# Nanobody design against a Streptomyces RiboL-PSP-HEPN domain-containing protein

Target: MGGADLSAGPLTTSGEKTILEIASLISRATEHDIGSNIVNFATLAEAHVDRALKKLIDLSGALENRVGHQFYKELHDSIYRSWDSRYKWISQAFDVNIAGAKFAQDFKLLIELRNAIVHGGGRLTAMQTAKIPQMMKLKDGMSRILHAEIHGHDIFLDQRAANAAAKVCREYIIQFDTAVISLHKSFDV

Starting nanobody (numbered sequentially, not by an antibody scheme): QVQLQESGGGSVQPGGSLTLSCAASGYTGMIYAMGWFRQAPGKENEGVAAIITDGGKTTYADSVKGRFTISRDNAKDTVYLRMNSLKPEDTAIYYCASSFTPSPRRGRYHYWGQGTQVTVSS

All structures and binding outcomes here were predicted by computation, and none was measured.

## Target helices and the N-terminal loop

Round 1 made the mutations Y27Q and Y109K in the starting design, the first template. In CDR1, Y27 lay against target I26 and S27, while Y109 in CDR3 had no consistent contact. The variant was predicted to be a far worse binder than the template. It had no reliable docking position. Losing the aromatic packing may have mattered, but the new lysine could also have been responsible.

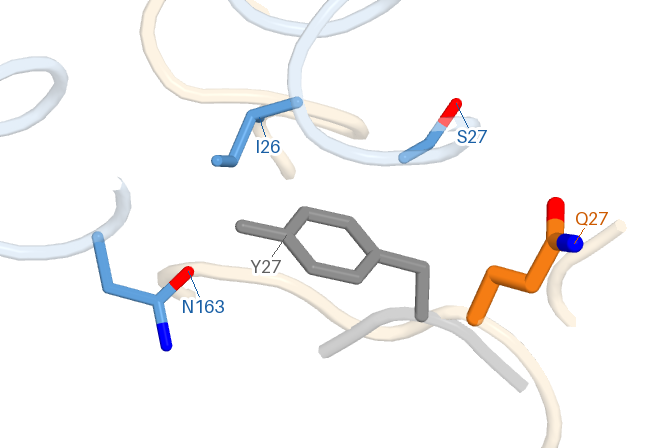
Y27Q, overlaid on the earlier design's pose near target I26, S27 and N163, with the old side chain gray, the new one orange and target residues blue. Throughout, dashed lines are the polar contacts of just the one model drawn; the text counts only contacts that most of the models share.

Round 2 paired T59V in CDR2 with Y109P. T59 rested on target L6, and Y109 made no lasting contact. One would expect this variant to bind about as tightly as the template, which was kept. V59 packed against target A4 instead, P109 stayed clear of the target, and binder R108 lost its salt bridge to target E16. That bridge therefore seemed dispensable.

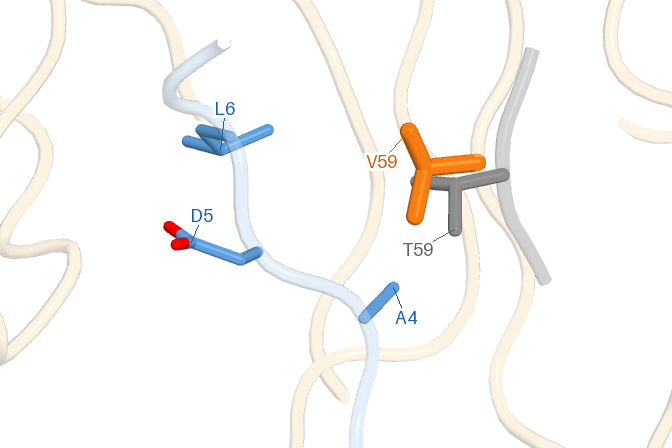
T59V beside target A4, D5 and L6.

Round 3 combined D54R in CDR2 with G107Y in CDR3. D54 grazed target R170, and G107 had no regular partner. The pair was expected to weaken binding greatly. No dependable complex emerged. An arginine near target R170 could have been repelled, or replacing glycine could have strained CDR3.

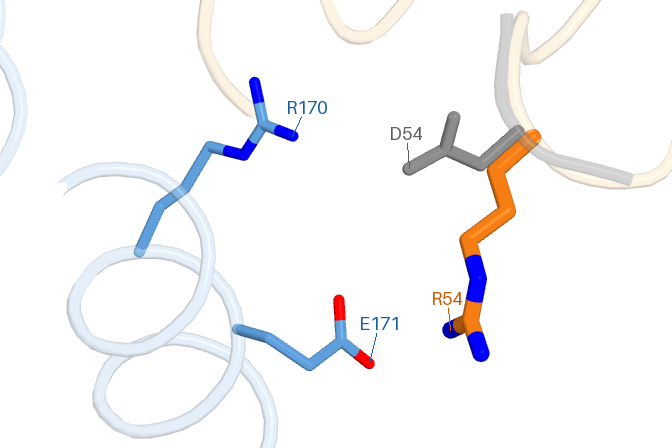
D54R with target R170 and E171.

Round 4 changed two CDR3 neighbours, S103N and P104L. S103 brushed target S7, and P104 brushed target G9 and L11. Predicted affinity stayed roughly level, and the template was unchanged. N103 lightly touched target A8 and E16, L104 skimmed target L6 through A8, and framework residue E46 gained packing on target G3. Trading one set of glancing contacts for another apparently counted for little.

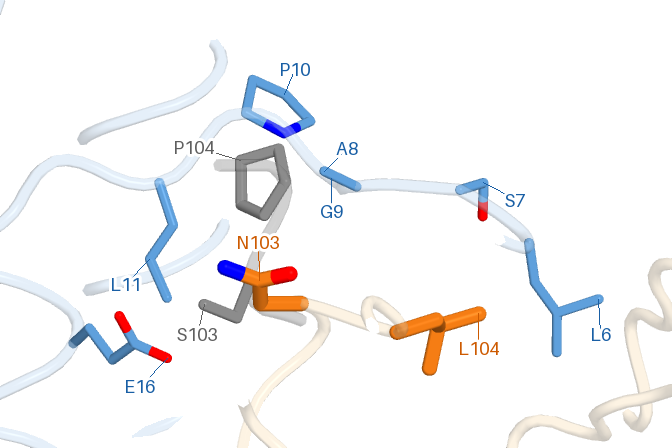
S103N and P104L along target L6 through L11, with target E16.

## CDR1 and the surface around target R170

Round 5 introduced G29L in CDR1 and S103Q in CDR3. G29 only just reached target K167, as S103 did target S7. Engagement with the target likely strengthened, and this variant became the template. L29 packed against target I26, N163 and K167, Q103 formed a backbone-to-backbone hydrogen bond with target S7, and binder T101 gained packing on target E16. Leucine plausibly covered helix surface that glycine had left bare, though the two mutations could not be credited separately.

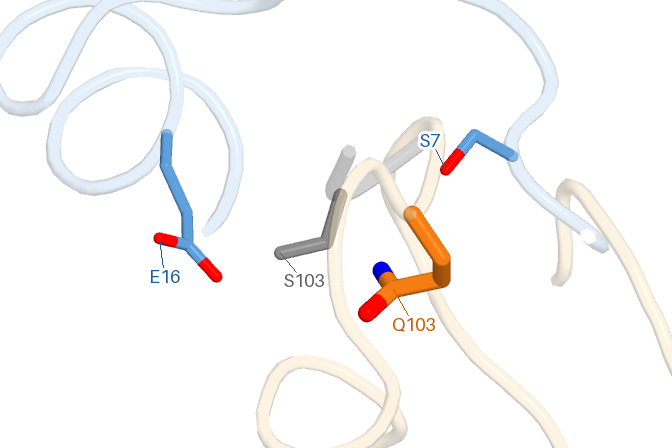
S103Q with target S7 and E16.

Round 6 tested I31Y with R108L. In the new template, I31 had slight contact with target R170, and R108 with target E16. The variant was modelled as a much poorer binder. Y31 made a hydrogen bond to target R170 involving backbone, but binder Y32 stopped packing on that arginine, and L108 had no stable contact. The larger ring at 31 may have disturbed its neighbour.

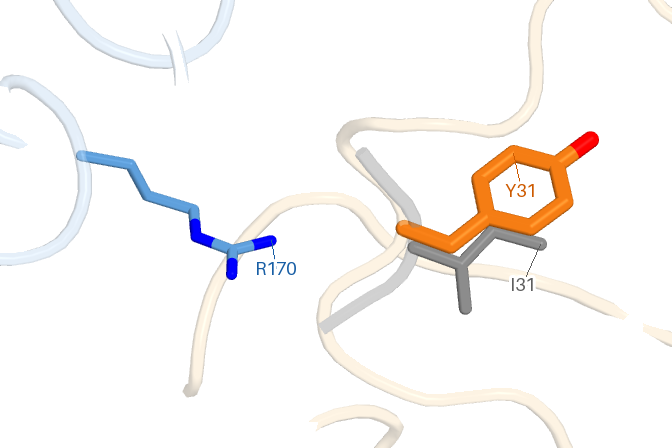
I31Y next to target R170.

Round 7 made Y32F in CDR1 and I52P in CDR2. Y32 packed against target A8, R170 and I174, and I52 also met target A8. One would expect far weaker binding than the template's. The nanobody found no convincing placement. Removing the tyrosine hydroxyl was the smaller chemical change, whereas proline may have distorted the strand leading into CDR2, but neither was tested alone.

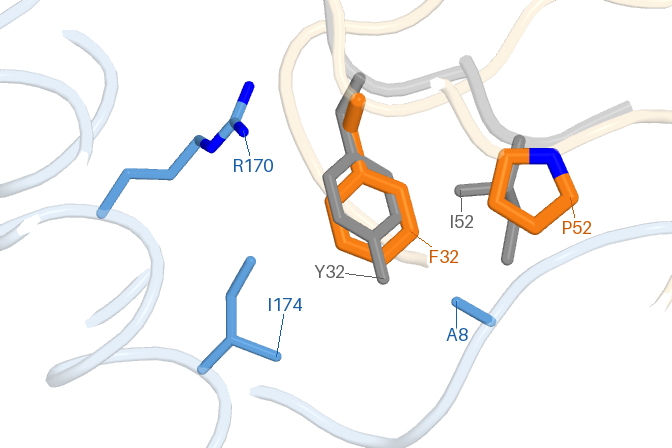
Y32F and I52P near target A8, R170 and I174.

Round 8 joined L29V with Y32R. L29 covered target I26, N163 and K167, and Y32 covered target A8, R170 and I174. These mutations were expected to reduce binding sharply. The shorter V29 no longer reached target I26. R32 formed a salt bridge with target E171 but pressed its positive charge against target R170. Binder D54 also came close to the like-charged target E171, and T101 lost target E16. Lost packing and repulsion probably outweighed the new bridge.

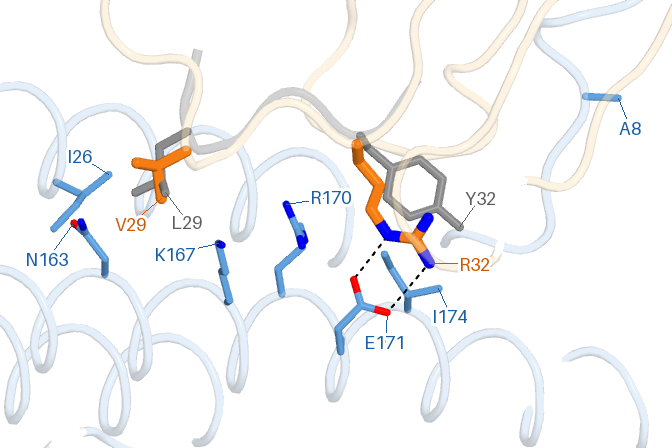
L29V and Y32R among target A8, I26, N163, K167, R170, E171 and I174.

## CDR3 and CDR1 along the target helices

Round 9 coupled Y27L with F100W. Y27 sat on target I26 and S27, and F100, in CDR3, on target L20 and A23. Predicted affinity fell steeply. The model gave no trustworthy binding mode. Tryptophan may have been too bulky against this helix, and leucine may have been a poor substitute for the tyrosine ring.

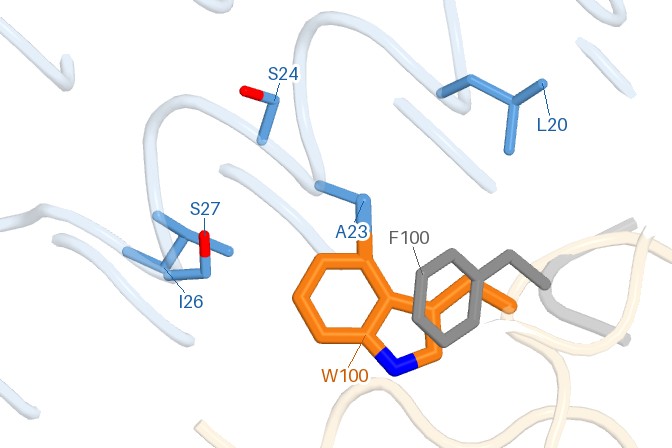
F100W facing target L20, A23, S24, I26 and S27.

Round 10 tried P102F and Y109G. P102 packed on target A8 in the loop and target I174 in a helix, while Y109 now grazed target L6. Engagement with the target likely faded. F102 lay against target S7, A8 and L11 but left I174, and G109 barely met target L20. Binder G47 gained a backbone hydrogen bond with target A4, while H110 lost its packing on target L20. Compact proline may have been better at spanning loop and helix.

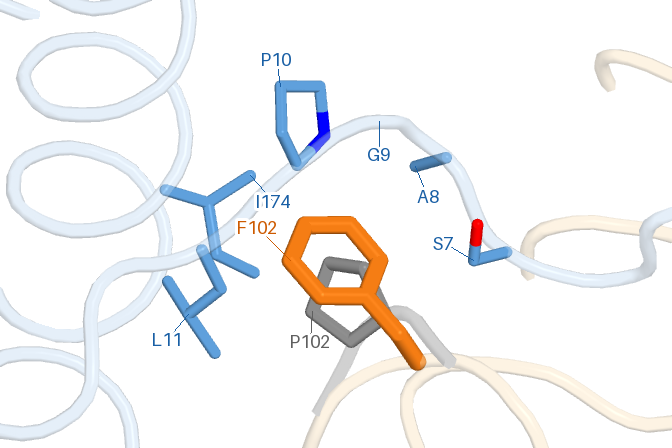
P102F with target S7 through L11 and I174.

Round 11 brought together Y27I and Q103R. Y27 packed on target I26 and S27, and Q103 shared a backbone hydrogen bond with target S7. The variant was predicted to be a worse binder than the template. I27 kept only target S27, and R103 lost the hydrogen bond, merely brushing target S7, G9, P10 and E16. A new hydrogen bond between binder I31 and target R170 apparently did not compensate.

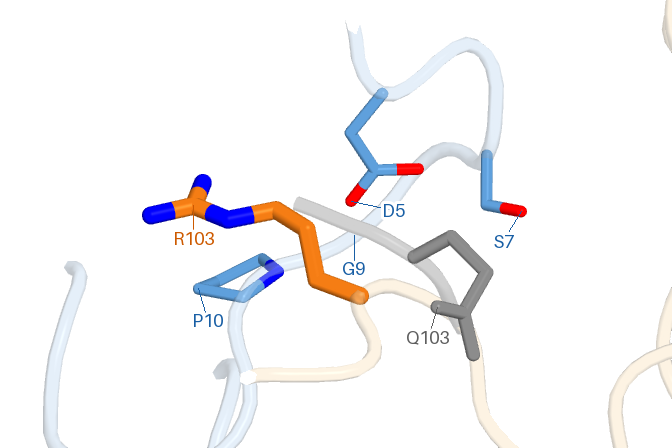
Q103R near target D5, S7, G9 and P10.

Round 12 made M30Q in CDR1 and A50V in CDR2. M30 packed against target A23, A166 and R170 and had a backbone-mediated hydrogen bond to R170. A50 rested on target L6. One would expect this variant to bind much more weakly. Its position on the target was unresolved. A polar amide probably suited the two alanines less well than methionine did, although valine may have contributed.

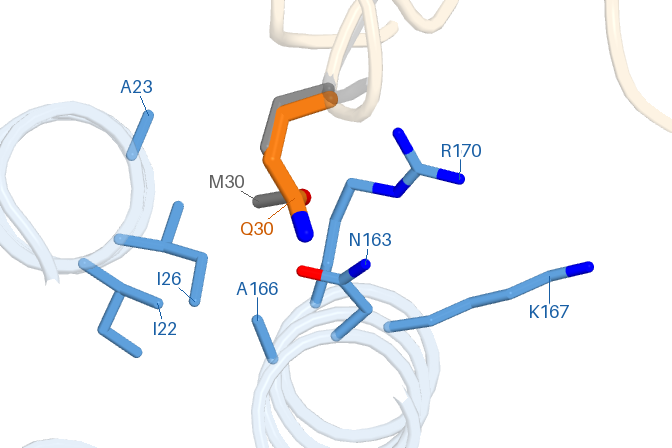
M30Q amid target I22, A23, I26, N163, A166, K167 and R170.

Round 13 tested L29F and T101P. L29 lay on target I26, N163 and K167, and T101 on target L11, E16 and I19. The pair was expected to impair binding severely. No credible complex was obtained. A second proline directly before binder P102 may have reshaped CDR3, or phenylalanine may have overfilled the leucine site.

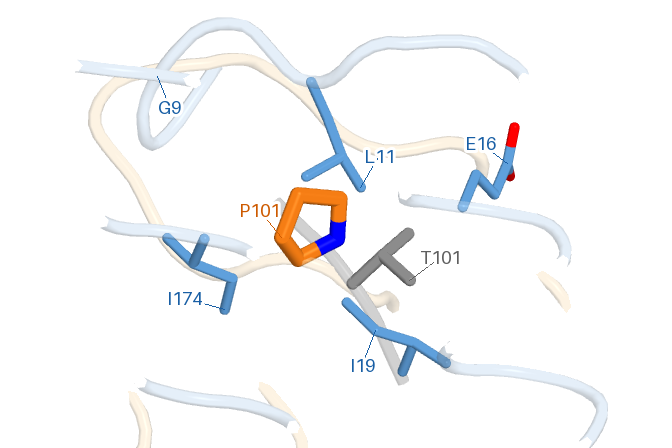
T101P, overlaid on the earlier design's pose, with target G9, L11, E16, I19 and I174.

## Contacts around target L20, A23 and A8

Round 14 revisited Y27Q, now with M30W. Y27 contacted target I26 and S27, and M30 contacted target A23, A166 and R170. Predicted affinity dropped. Q27 hydrogen-bonded to the backbone of target A23 and kept S27 but not I26. W30 packed on target I26, A166 and K167 and retained the hydrogen bond to R170, but gave up packing on A23 and R170. Binder H110 also lost target L20, suggesting a less snug fit overall. Since this variant still docked, Y27Q did not by itself rule out a defined pose.

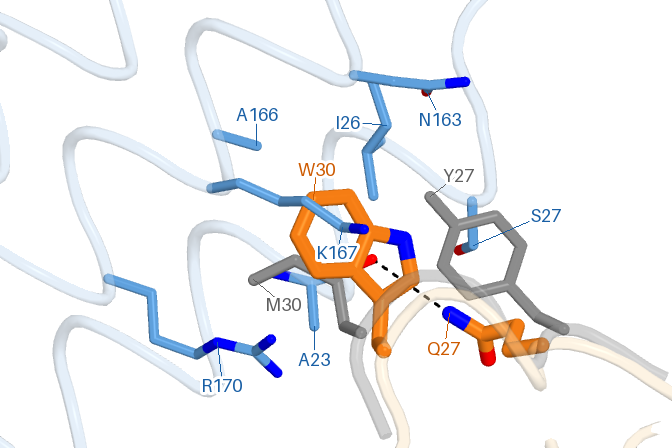
M30W and Y27Q against target A23, I26, S27, N163, A166, K167 and R170.

Round 15 placed two lysines, Y32K and R108K. Y32 packed on target A8, R170 and I174, whereas R108 hardly touched target E16. Engagement with the target likely weakened greatly. K32 kept target I174 and formed a salt bridge with E171, and K108 formed one with target E16. Binder Q103 gained a hydrogen bond to the backbone of target G9. However, K32 sat near target R170 and binder D54 near target E171. As in round 8, these like-charge pairs and the missing ring probably cost more than the bridges returned.

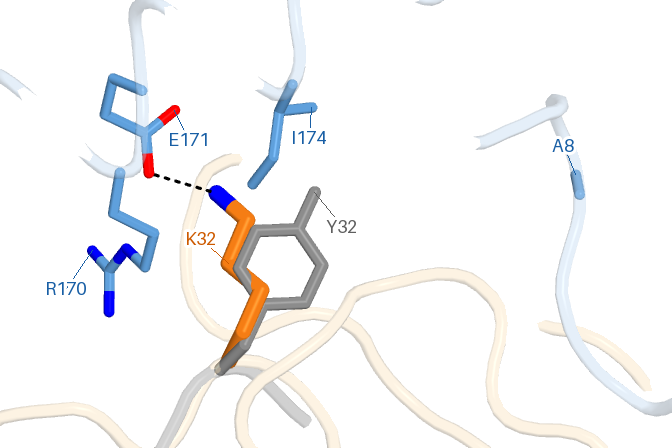
Y32K with target A8, R170, E171 and I174.

Round 16 combined F100Y and H110R in CDR3. F100 packed on target L20 and A23, and H110 packed on target L20 and hydrogen-bonded to E16. The variant was computed to be a poorer binder than the template. Y100 kept both contacts, and R110 kept the packing but not the hydrogen bond. That loss was the visible difference, though the added hydroxyl could also have mattered.

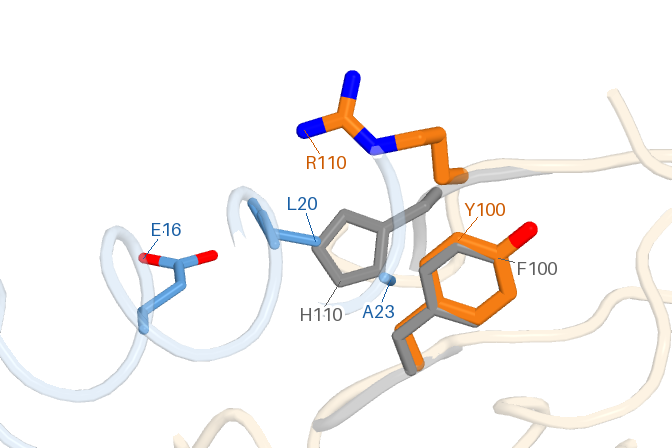
F100Y and H110R beside target E16, L20 and A23.

Round 17 paired Y32L with A50V. Y32 spanned target A8, R170 and I174, and A50 met target L6. One would expect a far looser hold than the template's. L32 kept only target R170, V50 still packed on target L6, and binder T101 lost target E16. Binder Q103 and R105 gained hydrogen bonds to the backbone of target G9 and L11, respectively. Even an uncharged replacement thus seemed unable to match the tyrosine's coverage.

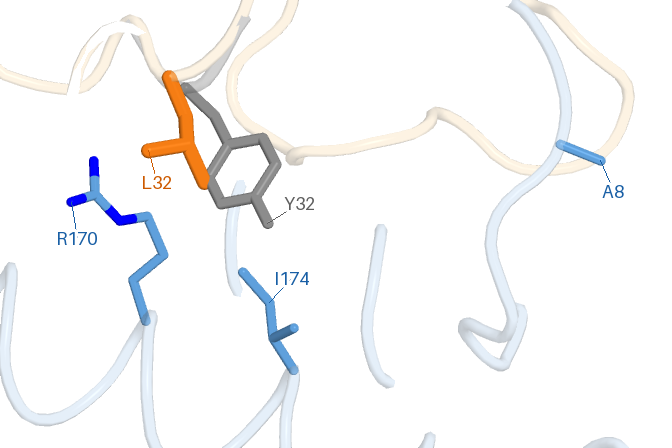
Y32L near target A8, R170 and I174.

Round 18 made A33L in CDR1 and F100Q in CDR3. A33 had no persistent contact, and F100 packed on target L20 and A23. The pair was expected to improve binding greatly, and the variant became the template. L33 reached target A8, while Q100 kept L20 and released A23. Binder Y27 gained a hydrogen bond to the backbone of target I26, M30 gained packing on target I26, and P102 formed a backbone-to-backbone hydrogen bond with target A8. Leucine may have filled a gap while the slimmer glutamine let the loops settle closer, but their effects were not separated.

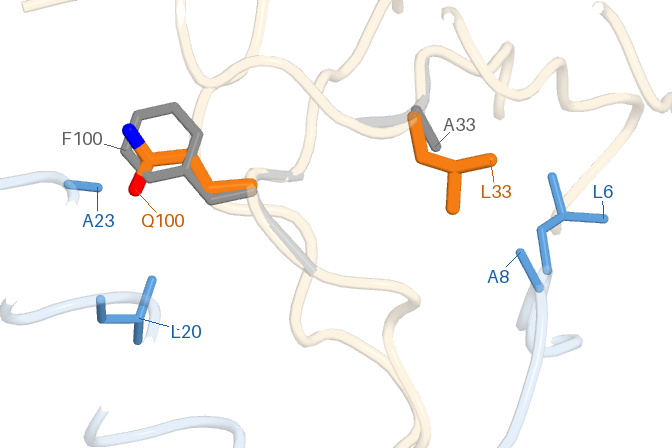
F100Q and A33L with target L6, A8, L20 and A23.

## The interface as a whole

The best design came from round 18 and carried G29L, A33L, F100Q and S103Q. It was predicted to bind far better than the starting nanobody, with a confidently modelled interface.

Final sequence: QVQLQESGGGSVQPGGSLTLSCAASGYTLMIYLMGWFRQAPGKENEGVAAIITDGGKTTYADSVKGRFTISRDNAKDTVYLRMNSLKPEDTAIYYCASSQTPQPRRGRYHYWGQGTQVTVSS

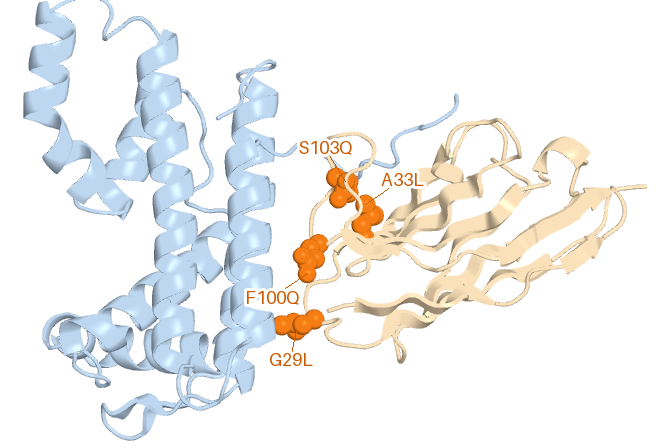
The final complex, with the target pale blue, the binder pale orange and side chains that differ from the start as orange spheres.

The predictions favored broad CDR1 packing on the target helices: tyrosine at 27 on target I26 and S27, leucine at 29 on I26, N163 and K167, flexible methionine at 30 on A23, I26, A166 and R170, and tyrosine at 32 on R170 and I174. In CDR3, they favored glutamine at 100 and histidine at 110 against target L20, threonine at 101 on L11, I19 and L20, and proline at 102 between the loop and I174.

On the target's N-terminal loop, the favored design combined nonpolar packing with hydrogen bonds involving backbone. Binder L33 and I52 met target A8, binder F37, A50 and Y109 met target L6, and binder P104 met target L11. Binder P102, Q103 and Y109 bonded to target A8, S7 and L6, respectively.

The predictions disfavored variants that replaced Y27, M30 or Y32, put positive charge near target R170, enlarged the ring at 100, or added proline at 52 or 101. Extra salt bridges did not rescue those that formed them. Because every round changed two residues, these preferences for single positions remain inferences.